# A Minibinder for a LuxR Family Transcriptional Regulator

The target was a LuxR family transcriptional regulator (modular protein) from Rhodococcus.

Target sequence: MTTASLDHLRPPQIHAVPGQAHPMARGLRRPHLSPREIEVLLHWLRCDSKNEVAAGLFLSIGTVNTHLARIRTKYRDVGRSAPTKAALVARAVQDGLIELHEL

Starting minibinder, the first reference: SERLRRLLIQQVYDEIREASKEETEEAQQLKAMAEEIISGPTDEEEFLERAKKFLDRALDFFDRVQ

Predicted complex (target, then binder):
Amino acid sequence: MTTASLDHLRPPQIHAVPGQAHPMARGLRRPHLSPREIEVLLHWLRCDSKNEVAAGLFLSIGTVNTHLARIRTKYRDVGRSAPTKAALVARAVQDGLIELHEL
Amino acid sequence: SERLRRLLIQQVYDEIREASKEETEEAQQLKAMAEEIISGPTDEEEFLERAKKFLDRALDFFDRVQ
């Protein structure tokens, strides 16, 4: 399993990695999500429908879909595909974007 | 909620079954982890620890079988 949550964790350090681009602590590449993509992602993970996401963010459904597609592409580009909502939730937990207890 | 977290584990378990048409030892281990988490711990802290470990391993498995 490769993971990429380096920034929010500040791995303890000596064992491997920390700080910067030290992939060996977990060996994961982190997708570079924009603040807007993170906002869309977190709403999507908590909502039952894209209509709720669109309404809450004042976006069209088409714009929500465009952001989700970019998020999935960015995960795929770093070798960490997330083709389903369940996979995307798991990636977000893995990367520390949301904690499992917050679901 | 605890129910949503268990549903997430179940959904990832189902995806392992779909992705692993062959019964590899690794797929069997992942399925066993998920089953233990779904039916096992009553302590929330233990559940969350096991669930996170399972999710990390399941994602690694998906990355290798695609």

Both the structures and the verdicts on binding came from computed models of the complexes, not from measurements.

1. The first variant carried two substitutions in the binder's helix 3, Leu59 to Tyr and Asp60 to Leu. Leu59 had packed against the target's Ala90, Arg91 and Gln94, while Asp60 had no steady contact. The variant was a poorer predicted binder, and the reference stayed as it was. Tyr59 kept only Gln94, and Leu60 merely grazed the target's Arg26. Binder residues Leu8 and Leu55 also lost their packing on Ala86 and Ala90. The likely cost was nonpolar contact along this helix, though the two changes were not separated.

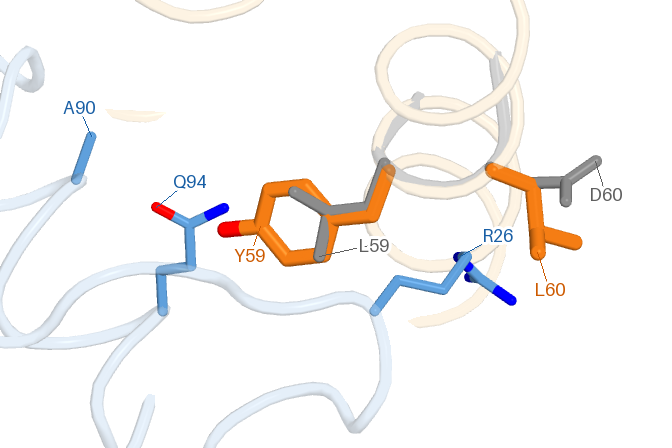
Leu59 to Tyr and Asp60 to Leu, with old side chains gray, new ones orange and the target's Arg26, Ala90 and Gln94 blue; the old binder is laid onto the new pose. Only one of the repeated predictions is pictured each time, with dashes for its possible hydrogen bonds; the text follows the consensus of the predictions, so the two can differ.

2. Three helix 3 substitutions came next: Leu48 to Trp, Asp56 to Leu and Asp60 to Leu. In the reference, Leu48 lay against the target's Leu100 and His101, Asp56 formed a salt bridge with Arg26, and Asp60 touched nothing steadily. The modelled interaction became much weaker, and none of the three was kept. The complex could not be placed reliably, so no new contacts can be read. Losing the negative charge opposite Arg26 probably contributed.

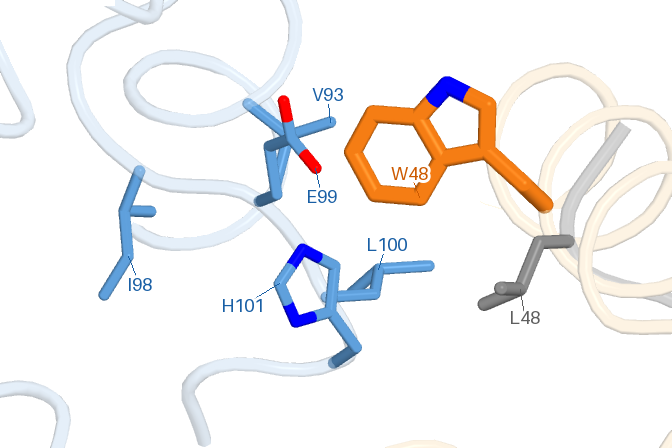
Leu48 to Trp, shown with the target's Val93, Ile98, Glu99, Leu100 and His101.

3. This variant combined Leu4 to Arg and Gln11 to Gly, both in helix 1. Leu4 had only brushed the target's Leu103, and Gln11 had only brushed Ala86. The modelled interface improved, and both substitutions were carried into a new reference. The side chain of Arg4 formed a salt bridge with the target's Asp48 and a hydrogen bond to the backbone of Arg46; Gly11 still made only slight contact with Ala86. The gain plausibly came from placing a positive charge near an acidic residue, but Gly11 was not tested alone.

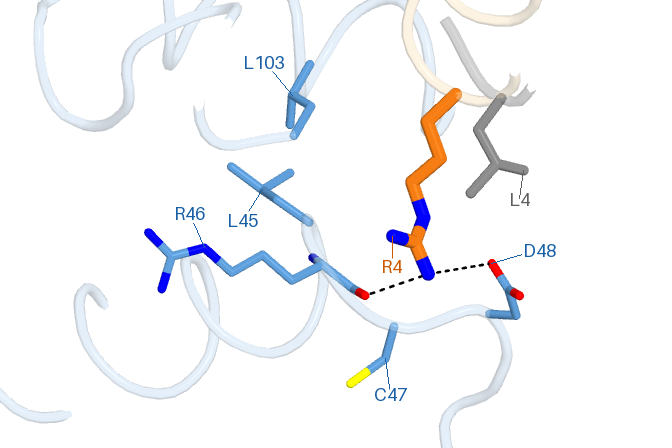
Leu4 to Arg, shown with the target's Leu45, Arg46, Cys47, Asp48 and Leu103.

4. Two acidic residues of helix 3 were replaced, Asp56 with Ala and Asp63 with Ser. In this reference Asp56 lay only lightly against the target's Gln94, whereas Asp63 formed a salt bridge with Arg91. The pair was predicted to be very harmful, and the reference was retained. The model gave no dependable placement from which to read new contacts. Neither Ala nor Ser carries a charge to pair with Arg91, which may explain part of the loss.

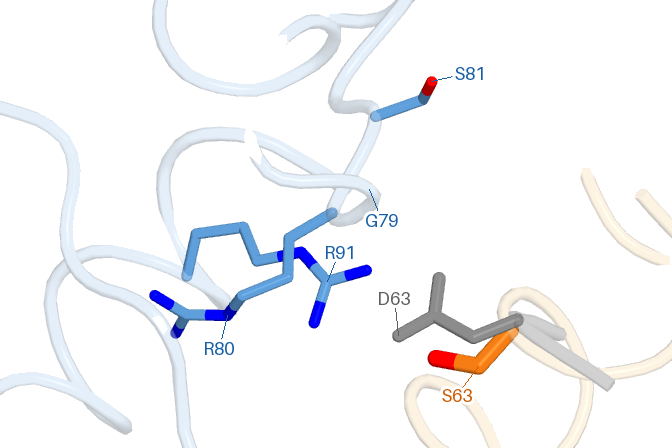
Asp63 to Ser, shown with the target's Gly79, Arg80, Ser81 and Arg91.

5. Arg5 to Asn and Leu8 to Phe, in helix 1, were joined by Lys52 to His in helix 3. Arg5 had packed on the target's His101 and hydrogen-bonded to the backbone of Leu100 and His101. Leu8 had packed on Ala86, Val89 and Ala90, and Lys52 on Val93. The variant was a far poorer predicted binder and was dropped. Asn5 made only faint contacts, Phe8 added Leu100 to its neighbors, and His52 moved from Val93 to Leu100. Binder residue Val12 lost its packing on Ala86. The shorter Asn probably could not replace Arg5's reach, although three changes were made together.

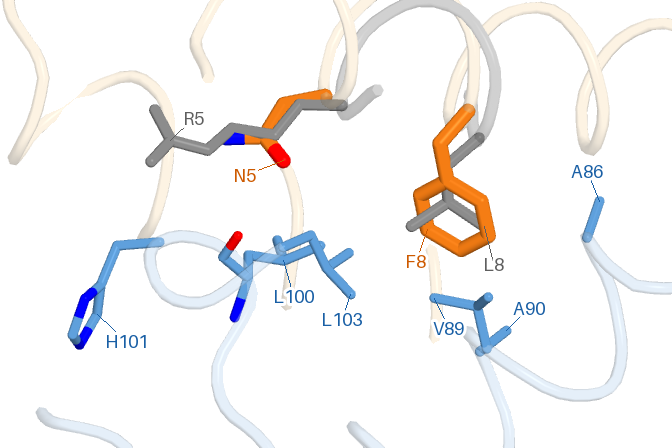
Arg5 to Asn and Leu8 to Phe, shown with the target's Ala86, Val89, Ala90, Leu100, His101 and Leu103.

6. Helix 1 next received Arg3 to Ala and Val12 to Ile. Arg3 had no steady contact with the target; Val12 packed on its Ala86. The predicted binding was essentially unchanged, so the reference stood. Ala3 also lacked steady contact, and Ile12 still packed on Ala86. Exchanging one nonpolar side chain for a slightly larger one seems to have preserved the local chemistry.

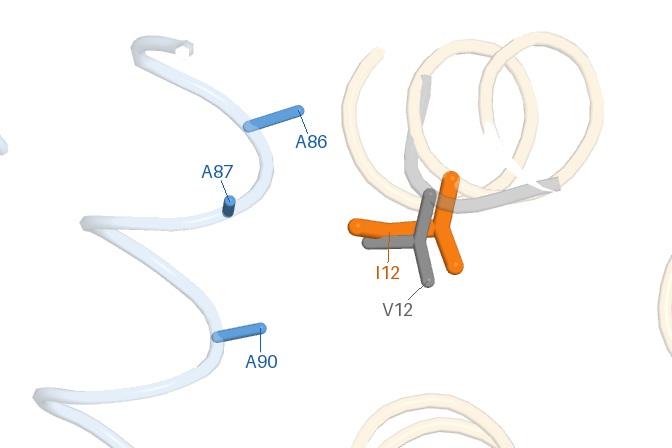
Val12 to Ile, shown with the target's Ala86, Ala87 and Ala90.

7. Arg3 to Ala was paired this time with Lys52 to Phe in helix 3. Arg3 was again without steady contact, and Lys52 packed on the target's Val93. The pair was expected neither to help nor to hurt appreciably, and the reference did not change. Phe52 packed on both Gln20 and Val93, while the binder's Asp56 gained a hydrogen bond to Gln94. These extra contacts brought no predicted advantage, and the model does not show why.

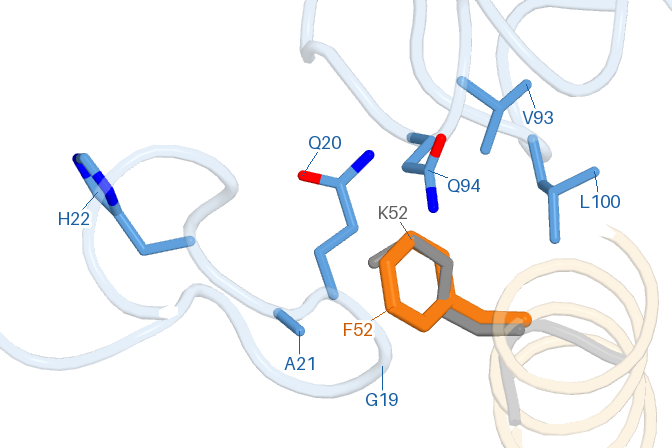
Lys52 to Phe, shown with the target's Gly19, Gln20, Ala21, His22, Val93, Gln94 and Leu100.

8. Three substitutions were combined: Glu15 to Asp and Arg17 to Ala in helix 1, and Ala58 to Ser in helix 3. Glu15 hydrogen-bonded to and packed on the target's Thr84; the other two had no steady contact. The result was a better predicted binder, and all three changes entered the new reference. Asp15 kept both interactions with Thr84, while Ala17 and Ser58 still made no steady contact. Elsewhere, Arg4 gained packing on the target's Arg46, and Arg5 lost its hydrogen bond to the backbone of Leu100. These contacts do not clearly explain the gain, which cannot be assigned to one substitution.

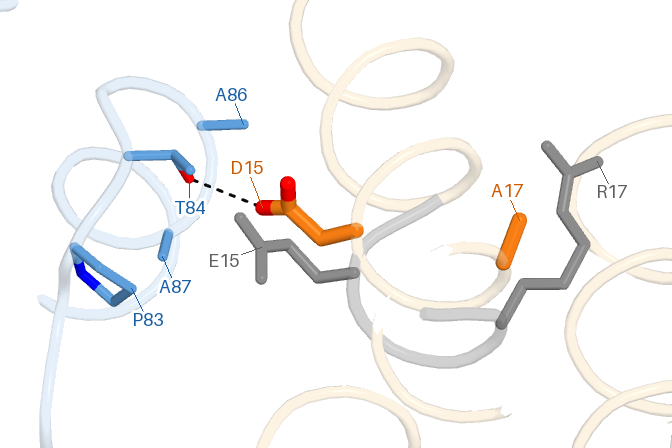
Glu15 to Asp and Arg17 to Ala, shown with the target's Pro83, Thr84, Ala86 and Ala87.

9. In helix 3, Lys52 became Arg and Leu59 became Ile. Lys52 had made slight contact with the target's Leu100, and Leu59 had packed on Ala90, Arg91 and Gln94. The modelled interface deteriorated sharply, and the reference was kept. Yet Arg52 packed on Leu100, and Ile59 retained all three of Leu59's neighbors. The binder's Asp56 lost its salt bridge with Arg26, which may have contributed, but the contacts leave most of the drop unexplained.

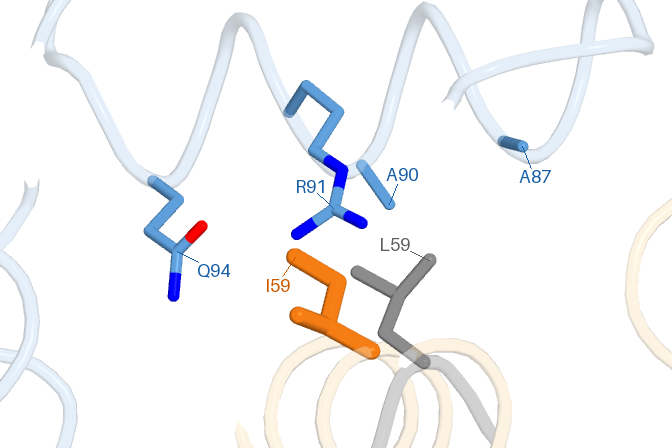
Leu59 to Ile, shown with the target's Ala87, Ala90, Arg91 and Gln94.

10. Near the binder's C-terminus, Asp63 became Tyr in helix 3 and Gln66 became Lys in the final loop. Asp63 had formed a salt bridge with the target's Arg91, while Gln66 had no steady contact. Predicted binding was much weaker, and neither change was retained. Tyr63 packed on Pro83 and Ala87, and its backbone hydrogen-bonded to Ser81 and Arg91. Lys66 found no steady partner, binder residue Val65 packed on Gly79, and Asp56 lost its salt bridge with Arg26. New contacts apparently did not make up for the lost charge pairing.

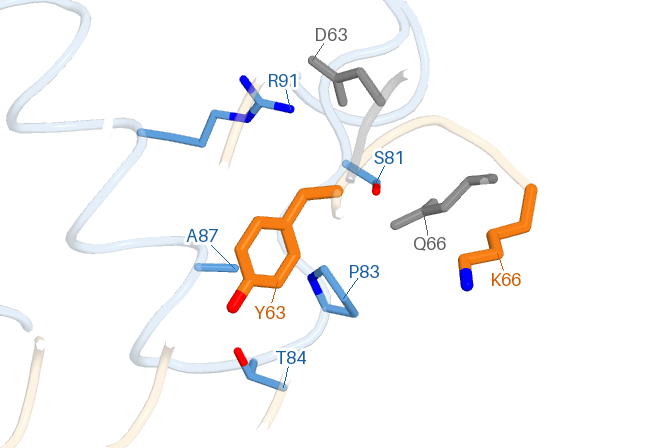
Asp63 to Tyr and Gln66 to Lys, shown with the target's Ser81, Pro83, Thr84, Ala87 and Arg91; the old binder is laid onto the new pose.

11. Ala51 to Lys and Asp56 to Tyr followed, both in helix 3. Ala51 had only light contact with the target's Leu100, and Asp56 held a salt bridge with Arg26. This combination was predicted to be severely harmful, leaving the reference in place. No trustworthy arrangement of the new side chains emerged. Tyr56 lacks the negative charge that had faced Arg26, a plausible part of the problem, though Lys51 may also have mattered.

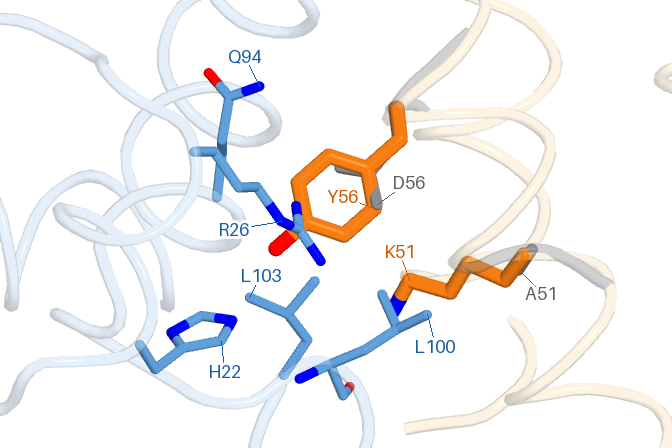
Ala51 to Lys and Asp56 to Tyr, shown with the target's His22, Arg26, Gln94, Leu100 and Leu103; the variant is laid onto the earlier design's pose.

12. Arg5 to Ile in helix 1 was tested with Lys52 to Met in helix 3. Arg5 had packed on the target's Leu100 and Leu103 and hydrogen-bonded to the backbone of His101; Lys52 had just touched Leu100. The variant was about as good a predicted binder as the reference, which remained in use. Ile5 kept the packing but not the hydrogen bond. Met52 packed on Val93 and Leu100, and Asp56 gained a hydrogen bond to Gln94. Nonpolar packing may have offset the lost polar contact.

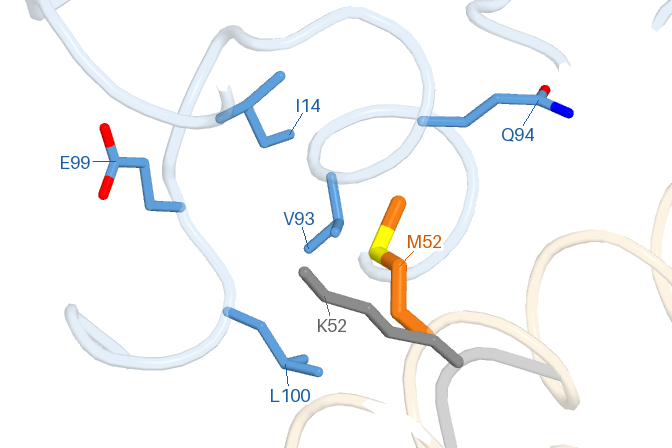
Lys52 to Met, shown with the target's Ile14, Val93, Gln94, Glu99 and Leu100.

13. Asp15 to Glu in helix 1 was accompanied by Glu49 to Arg in helix 3. Asp15 hydrogen-bonded to and packed on the target's Thr84, and Glu49 had no steady contact. Together they were expected to hurt binding, and the reference was left alone. Glu15 kept both interactions with Thr84, and Arg49 stayed without steady contact, but Asp56 lost its salt bridge with Arg26. The direct contacts at the changed positions do not account for the decline.

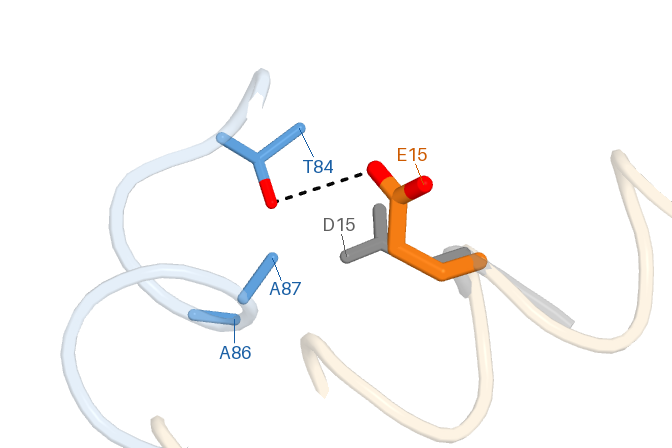
Asp15 to Glu, shown with the target's Thr84, Ala86 and Ala87.

14. Two residues were cut back to Ala: Ser1 in the N-terminal loop and Leu8 in helix 1. Ser1 had shared a backbone-to-backbone hydrogen bond with the target's Leu103, and Leu8 had packed on Ala86 and Val89. The pair was predicted to be harmless, but it did not replace the reference. Ala1 made only light contact with Leu103, and Ala8 packed on Val89 alone. Why these losses cost so little is not evident from the contacts.

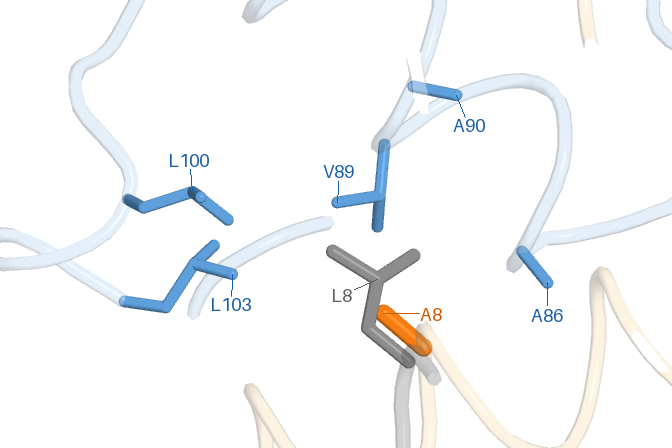
Leu8 to Ala, shown with the target's Ala86, Val89, Ala90, Leu100 and Leu103.

15. Ser1 to Thr in the N-terminal loop was combined with Lys52 to Val in helix 3. Ser1 made its backbone hydrogen bond with the target's Leu103, and Lys52 lay lightly on Leu100. The modelled interaction weakened, and the reference was preserved. Thr1 kept the backbone bond and Val52 packed on Leu100. Arg5 gained a hydrogen bond to the backbone of Leu100 but lost its packing on Leu103. That mixed exchange offers no clear explanation.

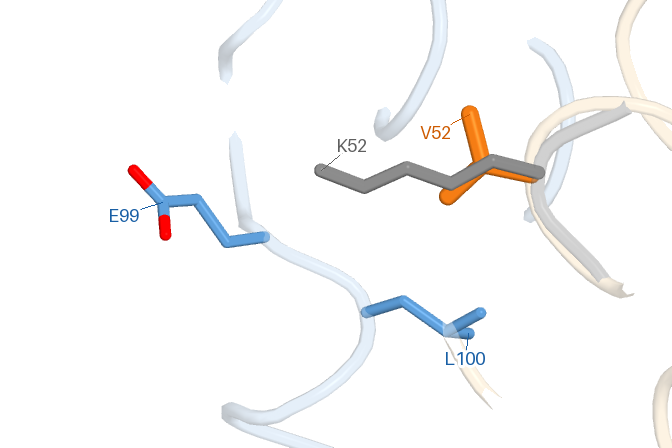
Lys52 to Val, shown with the target's Glu99 and Leu100.

16. Val12 to Ile in helix 1, Glu23 to Gly in a loop and Ser39 to Asn in helix 2 were introduced together. Val12 packed on the target's Ala86, while the other two had no steady contact. The modelled interface neither improved nor deteriorated noticeably, and the reference carried on. Ile12 still packed on Ala86, and Gly23 and Asn39 remained without steady contact. Asp56 lost its salt bridge with Arg26, so that loss does not always accompany a weaker prediction.

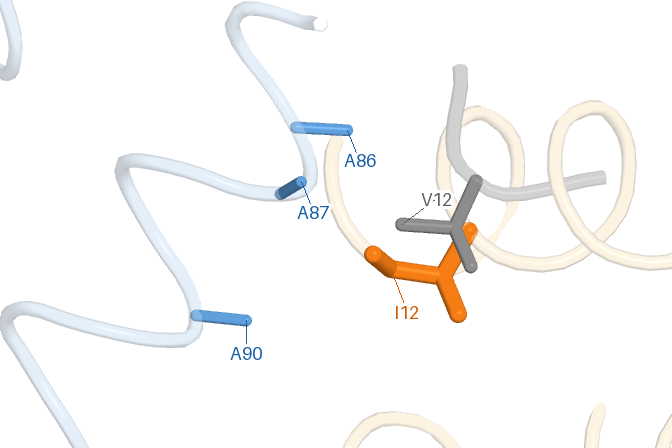
Val12 to Ile, shown with the target's Ala86, Ala87 and Ala90.

17. Two helix 3 substitutions, Leu48 to Glu and Phe62 to Met, were paired. Leu48 had packed on the target's Leu100 and His101; Phe62 had no steady contact. The modelled interaction grew stronger, and both changes passed into the new reference. Glu48 kept the packing and added hydrogen bonds to His101, at both its side chain and its backbone. Asp56 gained a hydrogen bond to Gln94, while Arg5 lost its bond to the backbone of His101. Glu48's polar contacts are a plausible source of the gain, but Met62, still without steady contact, was not tested separately.

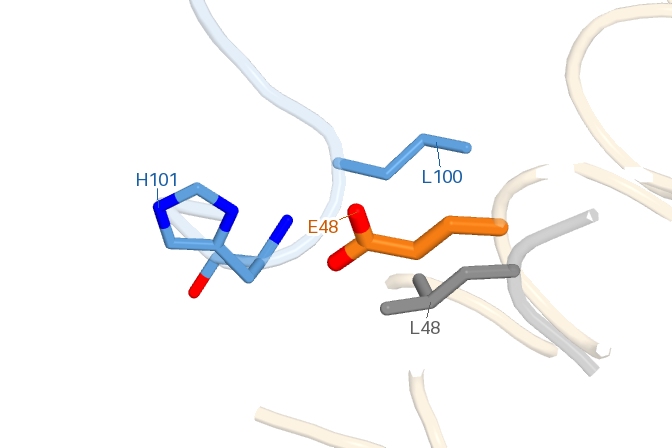
Leu48 to Glu, shown with the target's Leu100 and His101.

18. Phe replaced Leu at two positions, Leu8 in helix 1 and Leu59 in helix 3. Leu8 had packed on the target's Ala86 and Val89, and Leu59 on Ala90, Arg91 and Gln94. The variant was a far poorer predicted binder, so the reference kept both Leu residues. Phe8 spread over Ala86, Val89, Ala90, Leu100 and Leu103, while Phe59 packed on Ala87, Ala90 and Arg91. Val12 lost its packing on Ala86, and Glu48 sat near the like-charged Glu99, although Glu44 gained contact with His101. The bulk of the aromatic rings may have disturbed the fit between the helices and the target.

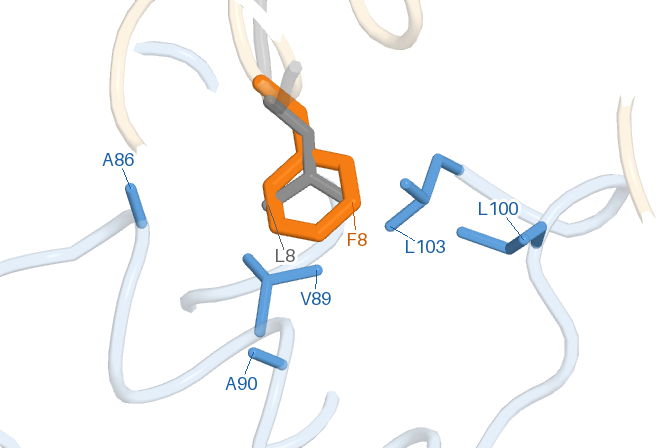
Leu8 to Phe, shown with the target's Ala86, Val89, Ala90, Leu100 and Leu103.

The best design overall was the reference set by variant 17, a far better predicted binder than the starting design. It combined Leu4 to Arg, Gln11 to Gly, Glu15 to Asp, Arg17 to Ala, Leu48 to Glu, Ala58 to Ser and Phe62 to Met.

Final sequence: SERRRRLLIQGVYDDIAEASKEETEEAQQLKAMAEEIISGPTDEEEFEERAKKFLDRSLDFMDRVQ

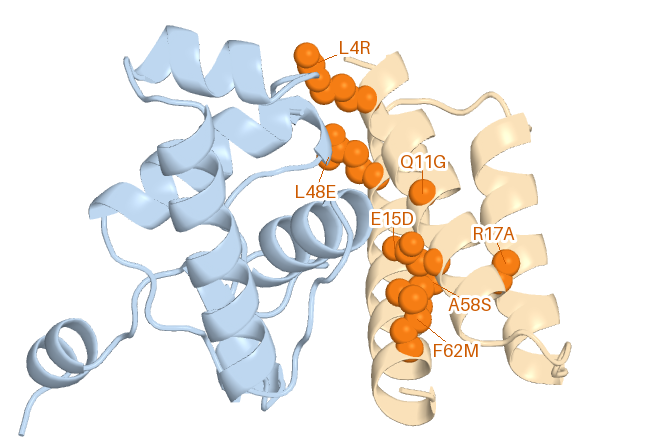
The whole final complex, with the target pale blue, the binder pale orange and the side chains that differ from the start as orange spheres.

**What this target wants from a binder**

The predictions favor a binder whose helices 1 and 3 join a modest nonpolar core to well-placed charges. In helix 3, acidic residues suit positions 56 and 63, facing the target's Arg26 and Arg91. Every variant that replaced either was much poorer, though always alongside another change. In helix 1, Arg4 suits the patch formed by Arg46 and Asp48, and Asp15 serves Thr84 well, although Glu15 makes the same contacts. Glu48 appears to suit His101 better than Leu did.

For the nonpolar core, Leu55 and Leu59 pack around Ala90, and Tyr, Ile and Phe at position 59 all appeared in poorer variants. Val or Ile serves at position 12 against Ala86. Position 8 tolerated Ala but fared badly with Phe in both combinations, so added bulk there is best avoided. Position 5 tolerated Ile in place of Arg, but Asn appeared in a much poorer variant. Position 52 accepted Phe or Met without clear gain, whereas His, Arg and Val came in losing combinations. More contacts alone did not ensure a better prediction; keeping the charge pairs and a compact nonpolar fit is the safer course.